# Substitutions in an antibody Fv designed against mercuric reductase

The target was bacterial mercuric reductase.

Target sequence: MKTIELHVTGMTCEGCENTVMKAVNELDGVTESMASHVEELTVVSYDTTLTNPEAITAAIEKVGYTVEGPVIKQSPVE

Starting Fv, with heavy (H:) and light (L:) chains each numbered sequentially: VH: QVQLVQSGSEVKKPGASVKVSCKASGYTFTDYLISWVRQAPGQGLEWMGWISPSNGKTKYGNNLQGRVTVTTDTSTATAYMEVRSLTSDDTAVYYCARNTISVSEEAFDVWGQGTLVTVSS VL: DVVMTQSPLSLPVTLGQPASISCRSSQSLDDSDGGTTVNWFQQRPGQSPRRLIYKVSNRSSGVPDRFSGSGSGTTFTLKISRVEAEDVGIYYCMQFDIFLSTFGQGTKVEIK

Binding was never measured; all structures and effects described here came from structure prediction.

## 1. H:Val103Ala and L:Phe99Val

In the starting design, the first parent, the backbone of H:Val103 hydrogen-bonded to target Glu5. L:Phe99 in CDR-L3 covered target strand residues Thr3, Glu32 to Met34, and Val43 to Ser45. With both side chains shortened, the modelled interaction became much weaker. No reliable binding pose emerged. Losing the broad aromatic contact was a likely cause, although neither substitution was tested alone.

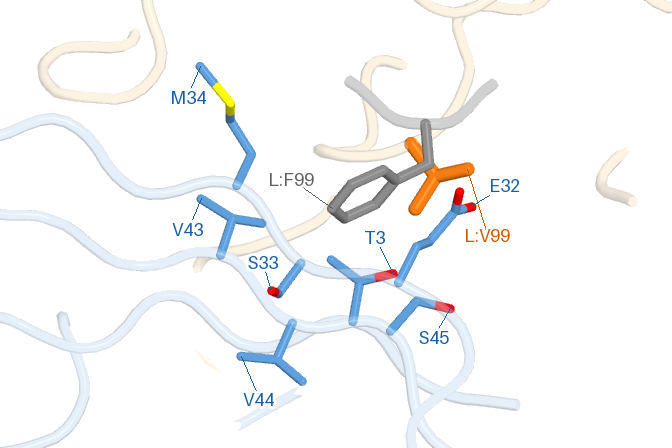
L:Phe99Val on the parent's pose, with the old side chain gray, the new one orange, and target residues including Thr3, Met34 and Val43 blue. Dashes in these pictures mark polar contacts in a single prediction; the text counts only contacts that most of the models share.

## 2. H:Ser102Lys and L:Ser32Trp

H:Ser102 in CDR-H3 hydrogen-bonded to target loop residue Glu39 through both backbone and side chain, while L:Ser32 in CDR-L1 grazed target Ile72. The calculation strongly disfavored this mutant and could not place it with confidence. Despite its complementary charge, lysine may have been too long to reproduce serine's bonding, or tryptophan too bulky.

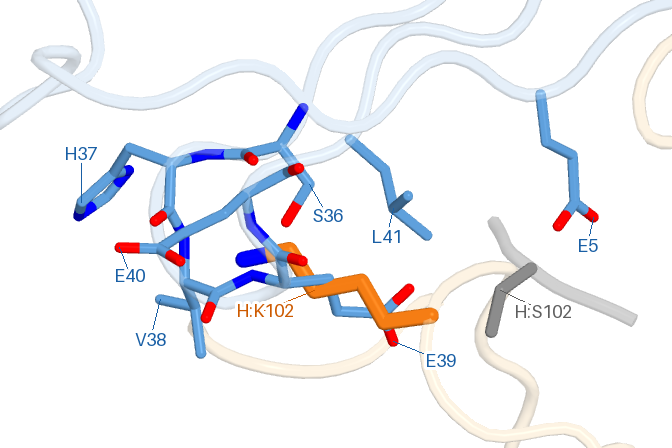
H:Ser102Lys overlaid on the parent's pose, with target Glu5 and Ser36 to Leu41.

## 3. H:Leu33Trp

H:Leu33 in CDR-H1 made only marginal contact with target Met34. Predicted affinity decreased sharply with tryptophan, and the complex had no dependable pose. The large indole probably did not fit beside Met34 or among the neighboring antibody loops.

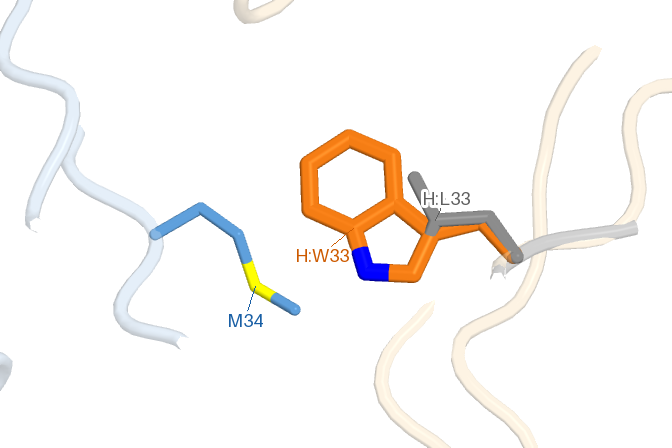
H:Leu33Trp and target Met34, drawn in the parent's pose.

## 4. L:Asp31Gly and L:Gly35Glu

Within CDR-L1, L:Asp31 brushed target Lys2 and Thr3, and L:Gly35 brushed target Thr3 and Glu5. The predicted effect was strongly negative, leaving the binding geometry unresolved. Target Glu5 may have repelled the new glutamate, or relocating a flexible glycine may have reshaped the loop.

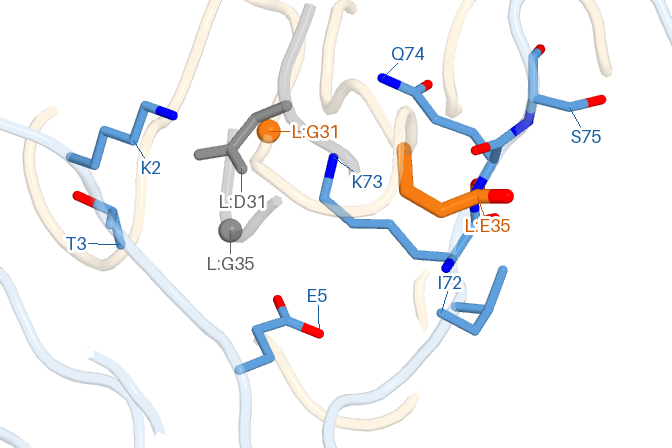
L:Gly35Glu and L:Asp31Gly superimposed on the parent's pose, with target Lys2, Thr3, Glu5 and Lys73.

## 5. H:Thr100Ile and H:Ser102Tyr

Both CDR-H3 residues faced target Glu39, H:Thr100 touching it lightly and H:Ser102 forming hydrogen bonds. The modelled interface deteriorated severely, and no new contacts could be assigned with confidence. Larger, more hydrophobic side chains plausibly suited this acidic loop less well than small hydroxyl-bearing ones.

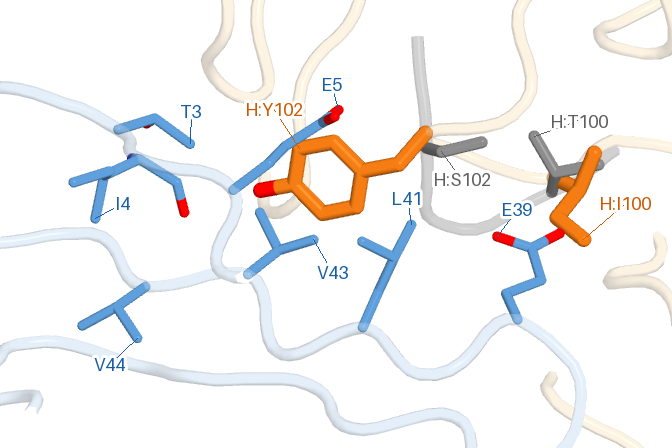
H:Ser102Tyr and H:Thr100Ile on the parent's pose, with target Glu5, Glu39, Leu41 and Val43.

## 6. L:Gly35Tyr

Lacking a side chain, L:Gly35 only skimmed target Thr3 and Glu5. With tyrosine, the modelled interaction became much stronger, and this mutant became the parent. The ring lay against target Thr3, Glu5 and Val43, while H:Val103 lost its backbone hydrogen bond to Glu5. Covering more of the strand surface apparently outweighed that loss.

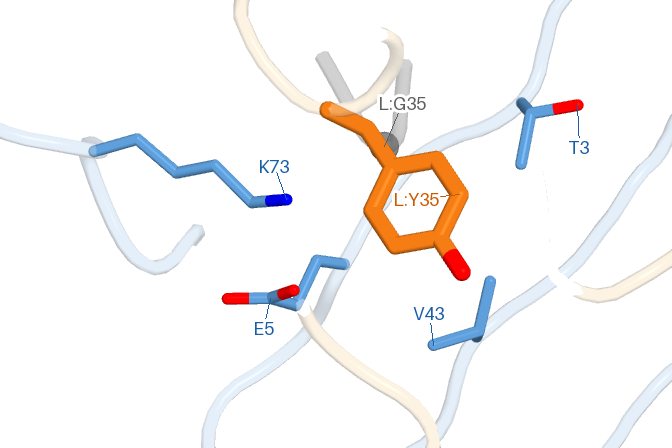
L:Gly35Tyr with target Thr3, Glu5, Val43 and Lys73.

## 7. H:Ile101Tyr

H:Ile101 in CDR-H3 nestled among target Met34, Ala35, Ser36, Leu41 and Val43, and its backbone hydrogen-bonded to target Glu39. The substitution caused a large decrease in predicted affinity, with no trustworthy pose. This mostly nonpolar patch seemed to accommodate a compact branched side chain better than a long ring with a polar tip.

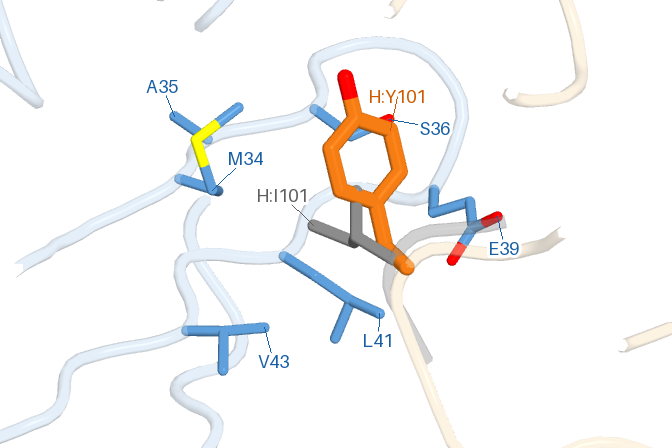
H:Ile101Tyr among target Met34, Ala35, Ser36, Glu39, Leu41 and Val43.

## 8. H:Leu33Met

H:Leu33, just within reach of target Met34, was exchanged for a similarly sized but unbranched residue. The predicted effect was strongly negative. H:Met33 kept no consistent contact with the target, but losing so slight a contact hardly explained the result. As tryptophan was also disfavored, leucine may have helped to support the surrounding antibody loops.

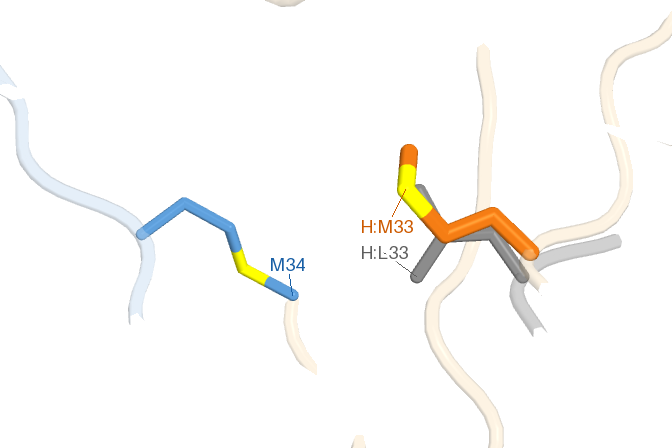
H:Leu33Met shown with target Met34.

## 9. H:Ser102Trp and L:Phe99Trp

H:Ser102 hydrogen-bonded to target Glu39, and L:Phe99 spanned the target strands around Met34 and Val43. The modelled interface deteriorated greatly.

H:Trp102 rested against target Glu5, Leu41 and Val71 but gave up the Glu39 bonds. L:Trp99 hydrogen-bonded to target Thr3 and kept much of the strand packing, except at Val44 and Ser45. Elsewhere, H:Ile101, L:Asp33 and L:Tyr35 lost packing against target Ala35, Ile4 and Val43, respectively. The added bulk probably disturbed the fit more than the new contacts helped it.

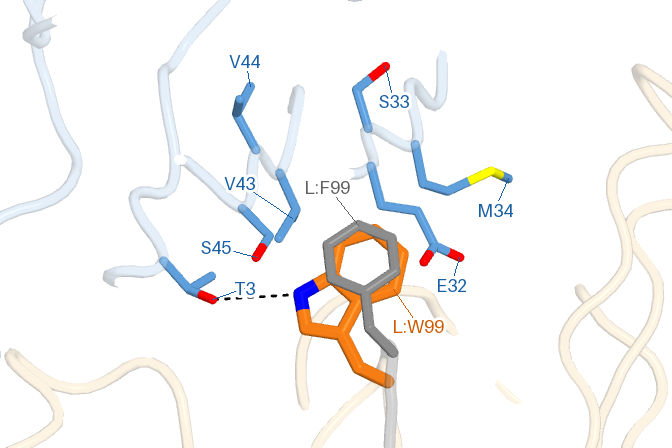
L:Phe99Trp with target Thr3, Glu32 to Met34, and Val43 to Ser45.

## 10. H:Ser54Lys and L:Tyr35Ser

H:Ser54 in CDR-H2 hydrogen-bonded to target helix residue Glu17, while L:Tyr35 covered target Thr3, Glu5 and Val43. This pair was heavily disfavored by the calculation, which found no convincing arrangement of the complex. Removing the ring without a compensating gain may have contributed, as may fitting a long lysine into serine's place.

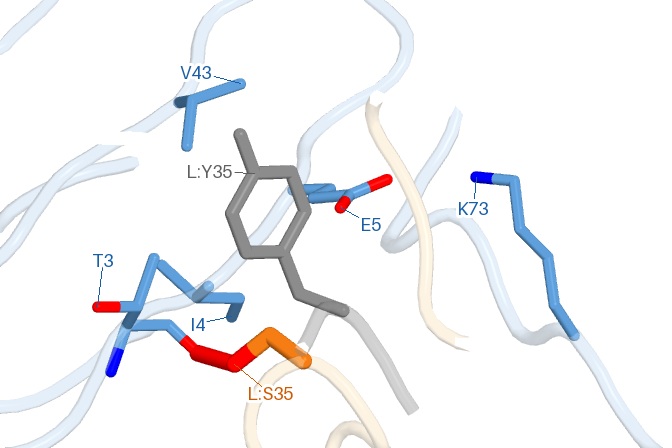
L:Tyr35Ser with target Thr3, Ile4, Glu5, Val43 and Lys73.

## 11. H:Ser52Tyr and H:Asn55Lys

In CDR-H2, H:Ser52 lightly contacted target Met34 and H:Asn55 hydrogen-bonded to target Glu17. The modelled interaction became far weaker.

H:Tyr52 leaned on Met34, and H:Lys55 formed a salt bridge with Glu17 while lying against target Met21. H:Lys57 gained a hydrogen bond to the backbone of target Ser33, and H:Ser54 traded its Glu17 bond for packing against target Glu14. These seemingly useful contacts did not explain the outcome: a new salt bridge was no guarantee of a better prediction.

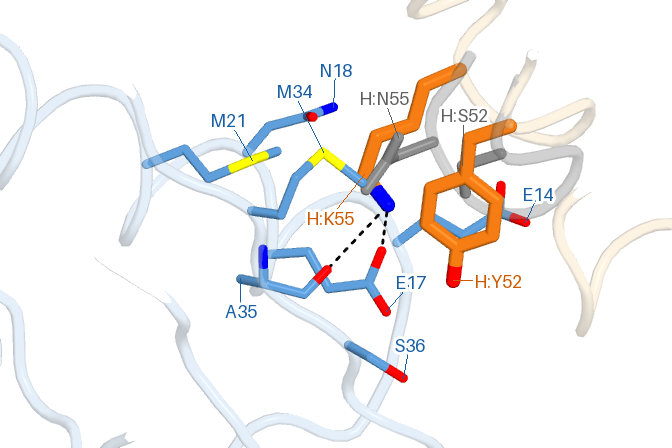
H:Asn55Lys and H:Ser52Tyr with target Glu14, Glu17, Met21 and Met34.

## 12. H:Lys57His and L:Phe99His

H:Lys57 in CDR-H2 lay against target Met34, which L:Phe99 also contacted as part of its wide footprint. With histidine at both positions, predicted affinity decreased steeply and the pose became uncertain. A smaller, more polar ring was probably a poor substitute for phenylalanine, although the heavy-chain substitution could also have been responsible.

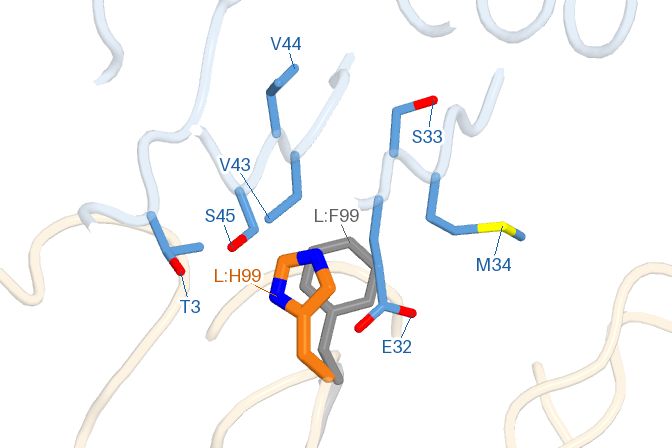
L:Phe99His placed in the parent's pose, with target Thr3, Glu32, Met34 and Val43.

## 13. H:Ser102Tyr and L:Asp33Trp

H:Ser102 held target Glu39 through hydrogen bonds, and L:Asp33 in CDR-L1 sat against target Ile4. The pair had a large negative predicted effect and yielded no reliable contacts. Every enlargement of H:Ser102 had been disfavored, suggesting a preference for a small hydrogen-bonding residue, but each had come with another substitution.

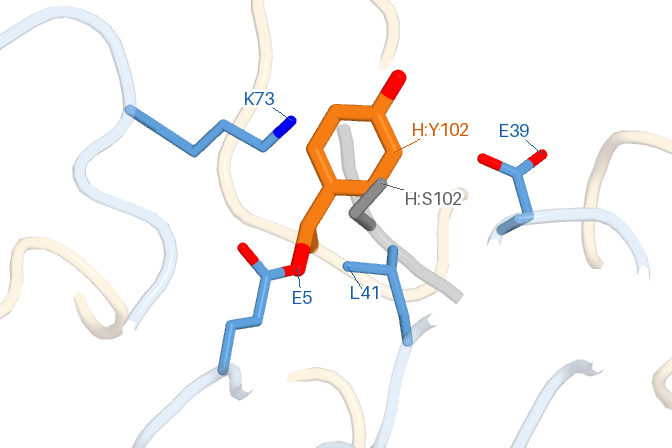
H:Ser102Tyr with target Glu5, Glu39, Leu41 and Lys73.

## 14. H:Asp31Asn and L:Ile98Leu

H:Asp31 in CDR-H1 rested on target loop residue Val38, and L:Ile98 in CDR-L3 only grazed target Val43 in this parent. The modelled interface improved, and both substitutions were carried forward.

H:Asn31 kept the Val38 contact, while L:Leu98 settled against target Met34 and Val43. H:Ile101 gained packing with target Glu39 and lost it with Ala35. Leucine's branching may have fitted the hydrophobic patch better, and removing a negative charge near the loop bearing Glu39 may also have helped. The two contributions could not be separated.

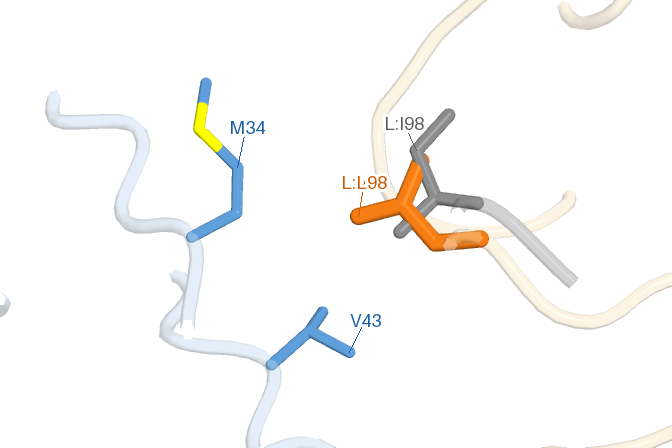
L:Ile98Leu with target Met34 and Val43.

## 15. H:Asn55Lys and L:Asp33Trp

H:Asn55 hydrogen-bonded to target Glu17 and lay against Met21, whereas L:Asp33 now only skimmed target Lys2 and Ile4. The calculation strongly disfavored the mutant, giving no well-defined pose. Each substitution had already appeared in a disfavored pair, so either the lysine by the target helix or the bulky ring in CDR-L1 could have been at fault.

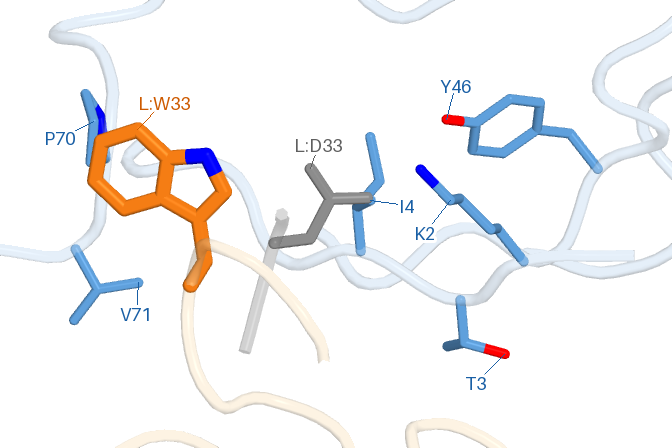
L:Asp33Trp overlaid on the parent's pose, with target Lys2, Ile4, Tyr46 and Pro70.

## 16. H:Asn55Gln and L:Tyr35Gly

H:Asn55, which contacted target Glu17 and Met21, was lengthened by a methylene group. L:Tyr35, which covered target Thr3, Glu5 and Val43, reverted to glycine. Predicted affinity increased, making this mutant the parent.

H:Gln55 kept the Glu17 hydrogen bond, added one to the backbone of target Ala35, and lay against Met34 instead of Met21. L:Gly35 formed a backbone-to-backbone hydrogen bond with Thr3, and H:Val103 recovered its backbone bond to Glu5. H:Lys57 bonded to the backbone of target Ser33 and H:Ile101 regained Ala35, although H:Ser54 lost its Glu17 bond. Glutamine's reach and the backbone bonds together probably more than replaced the tyrosine packing; the reversion was not tested alone.

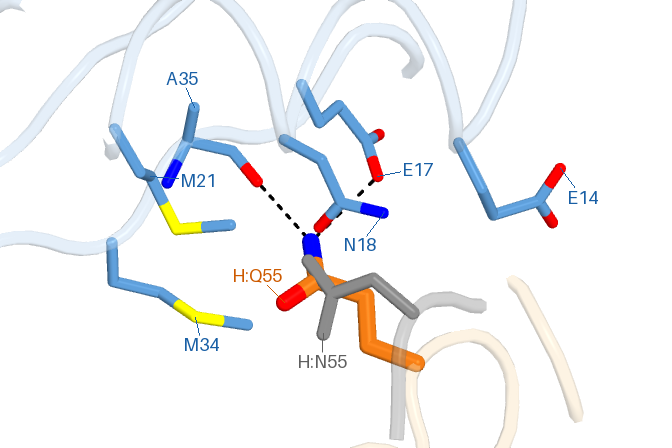
H:Asn55Gln with target Glu17, Met21, Met34 and Ala35.

## 17. H:Asn31Asp and H:Gln55Lys

H:Asn31 contacted target Val38, while H:Gln55 linked target Glu17 with Met34 and Ala35. The modelled interaction became much weaker, and the antibody could not be positioned reliably. Lysine presumably could not reproduce the amide's hydrogen bonding, though the restored negative charge at H:Asp31 may also have mattered.

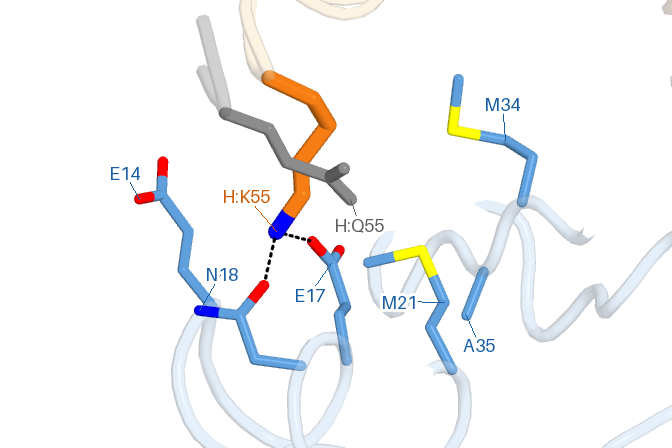
H:Gln55Lys with target Glu17, Met21, Met34 and Ala35.

## Final design and the target's preferences

Mutant 16 was the best design overall, with a much stronger modelled interaction than the starting Fv. It differed from the start by H:Asp31Asn, H:Asn55Gln and L:Ile98Leu.

Final sequence: VH: QVQLVQSGSEVKKPGASVKVSCKASGYTFTNYLISWVRQAPGQGLEWMGWISPSQGKTKYGNNLQGRVTVTTDTSTATAYMEVRSLTSDDTAVYYCARNTISVSEEAFDVWGQGTLVTVSS VL: DVVMTQSPLSLPVTLGQPASISCRSSQSLDDSDGGTTVNWFQQRPGQSPRRLIYKVSNRSSGVPDRFSGSGSGTTFTLKISRVEAEDVGIYYCMQFDLFLSTFGQGTKVEIK

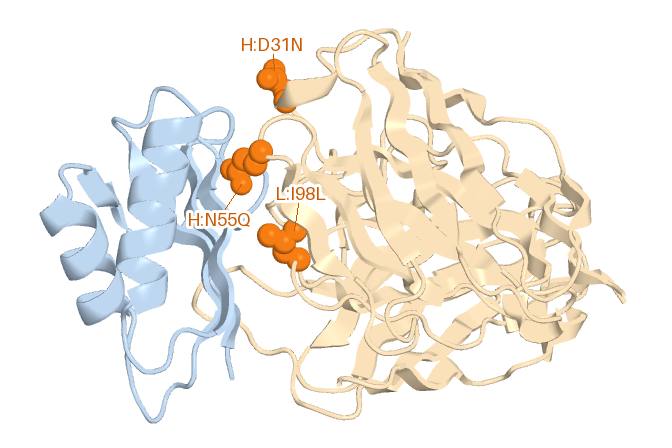
The whole final complex, with the target pale blue, the binder pale orange, and side chains that differ from the start as orange spheres.

The predictions favored closely fitted hydrophobic side chains over target Met34, Leu41 and Val43. The branched H:Ile101 and the aromatic L:Phe99 carried this core, supported by L:Leu98 and H:Trp50. Leucine was also preferred at H:Leu33 despite little direct contact.

Around the core, the favored design placed the small hydroxyl of H:Ser102 at target Glu39, the long neutral amide of H:Gln55 between target Glu17 and Ala35, and the neutral H:Asn31 at target Val38. H:Lys59 formed a salt bridge with target Glu32 and L:Asp97 hydrogen-bonded to target Thr3, though neither was varied. Target Thr3 and Glu5 accepted either ring packing from L:Tyr35 or, with H:Gln55 present, backbone bonds from L:Gly35 and H:Val103.

The predictions argued most directly against H:Ile101Tyr, H:Leu33Trp and H:Leu33Met, each tested alone. Paired substitutions also argued against replacing L:Phe99, enlarging H:Ser102, putting tryptophan at L:Ser32 or L:Asp33, and adding lysine opposite target Glu17 or Glu39. Overall, the calculation appeared to favor close fit and well-placed hydrogen bonds over simple charge matching, with added bulk clearly rewarded only where a glycine had left room.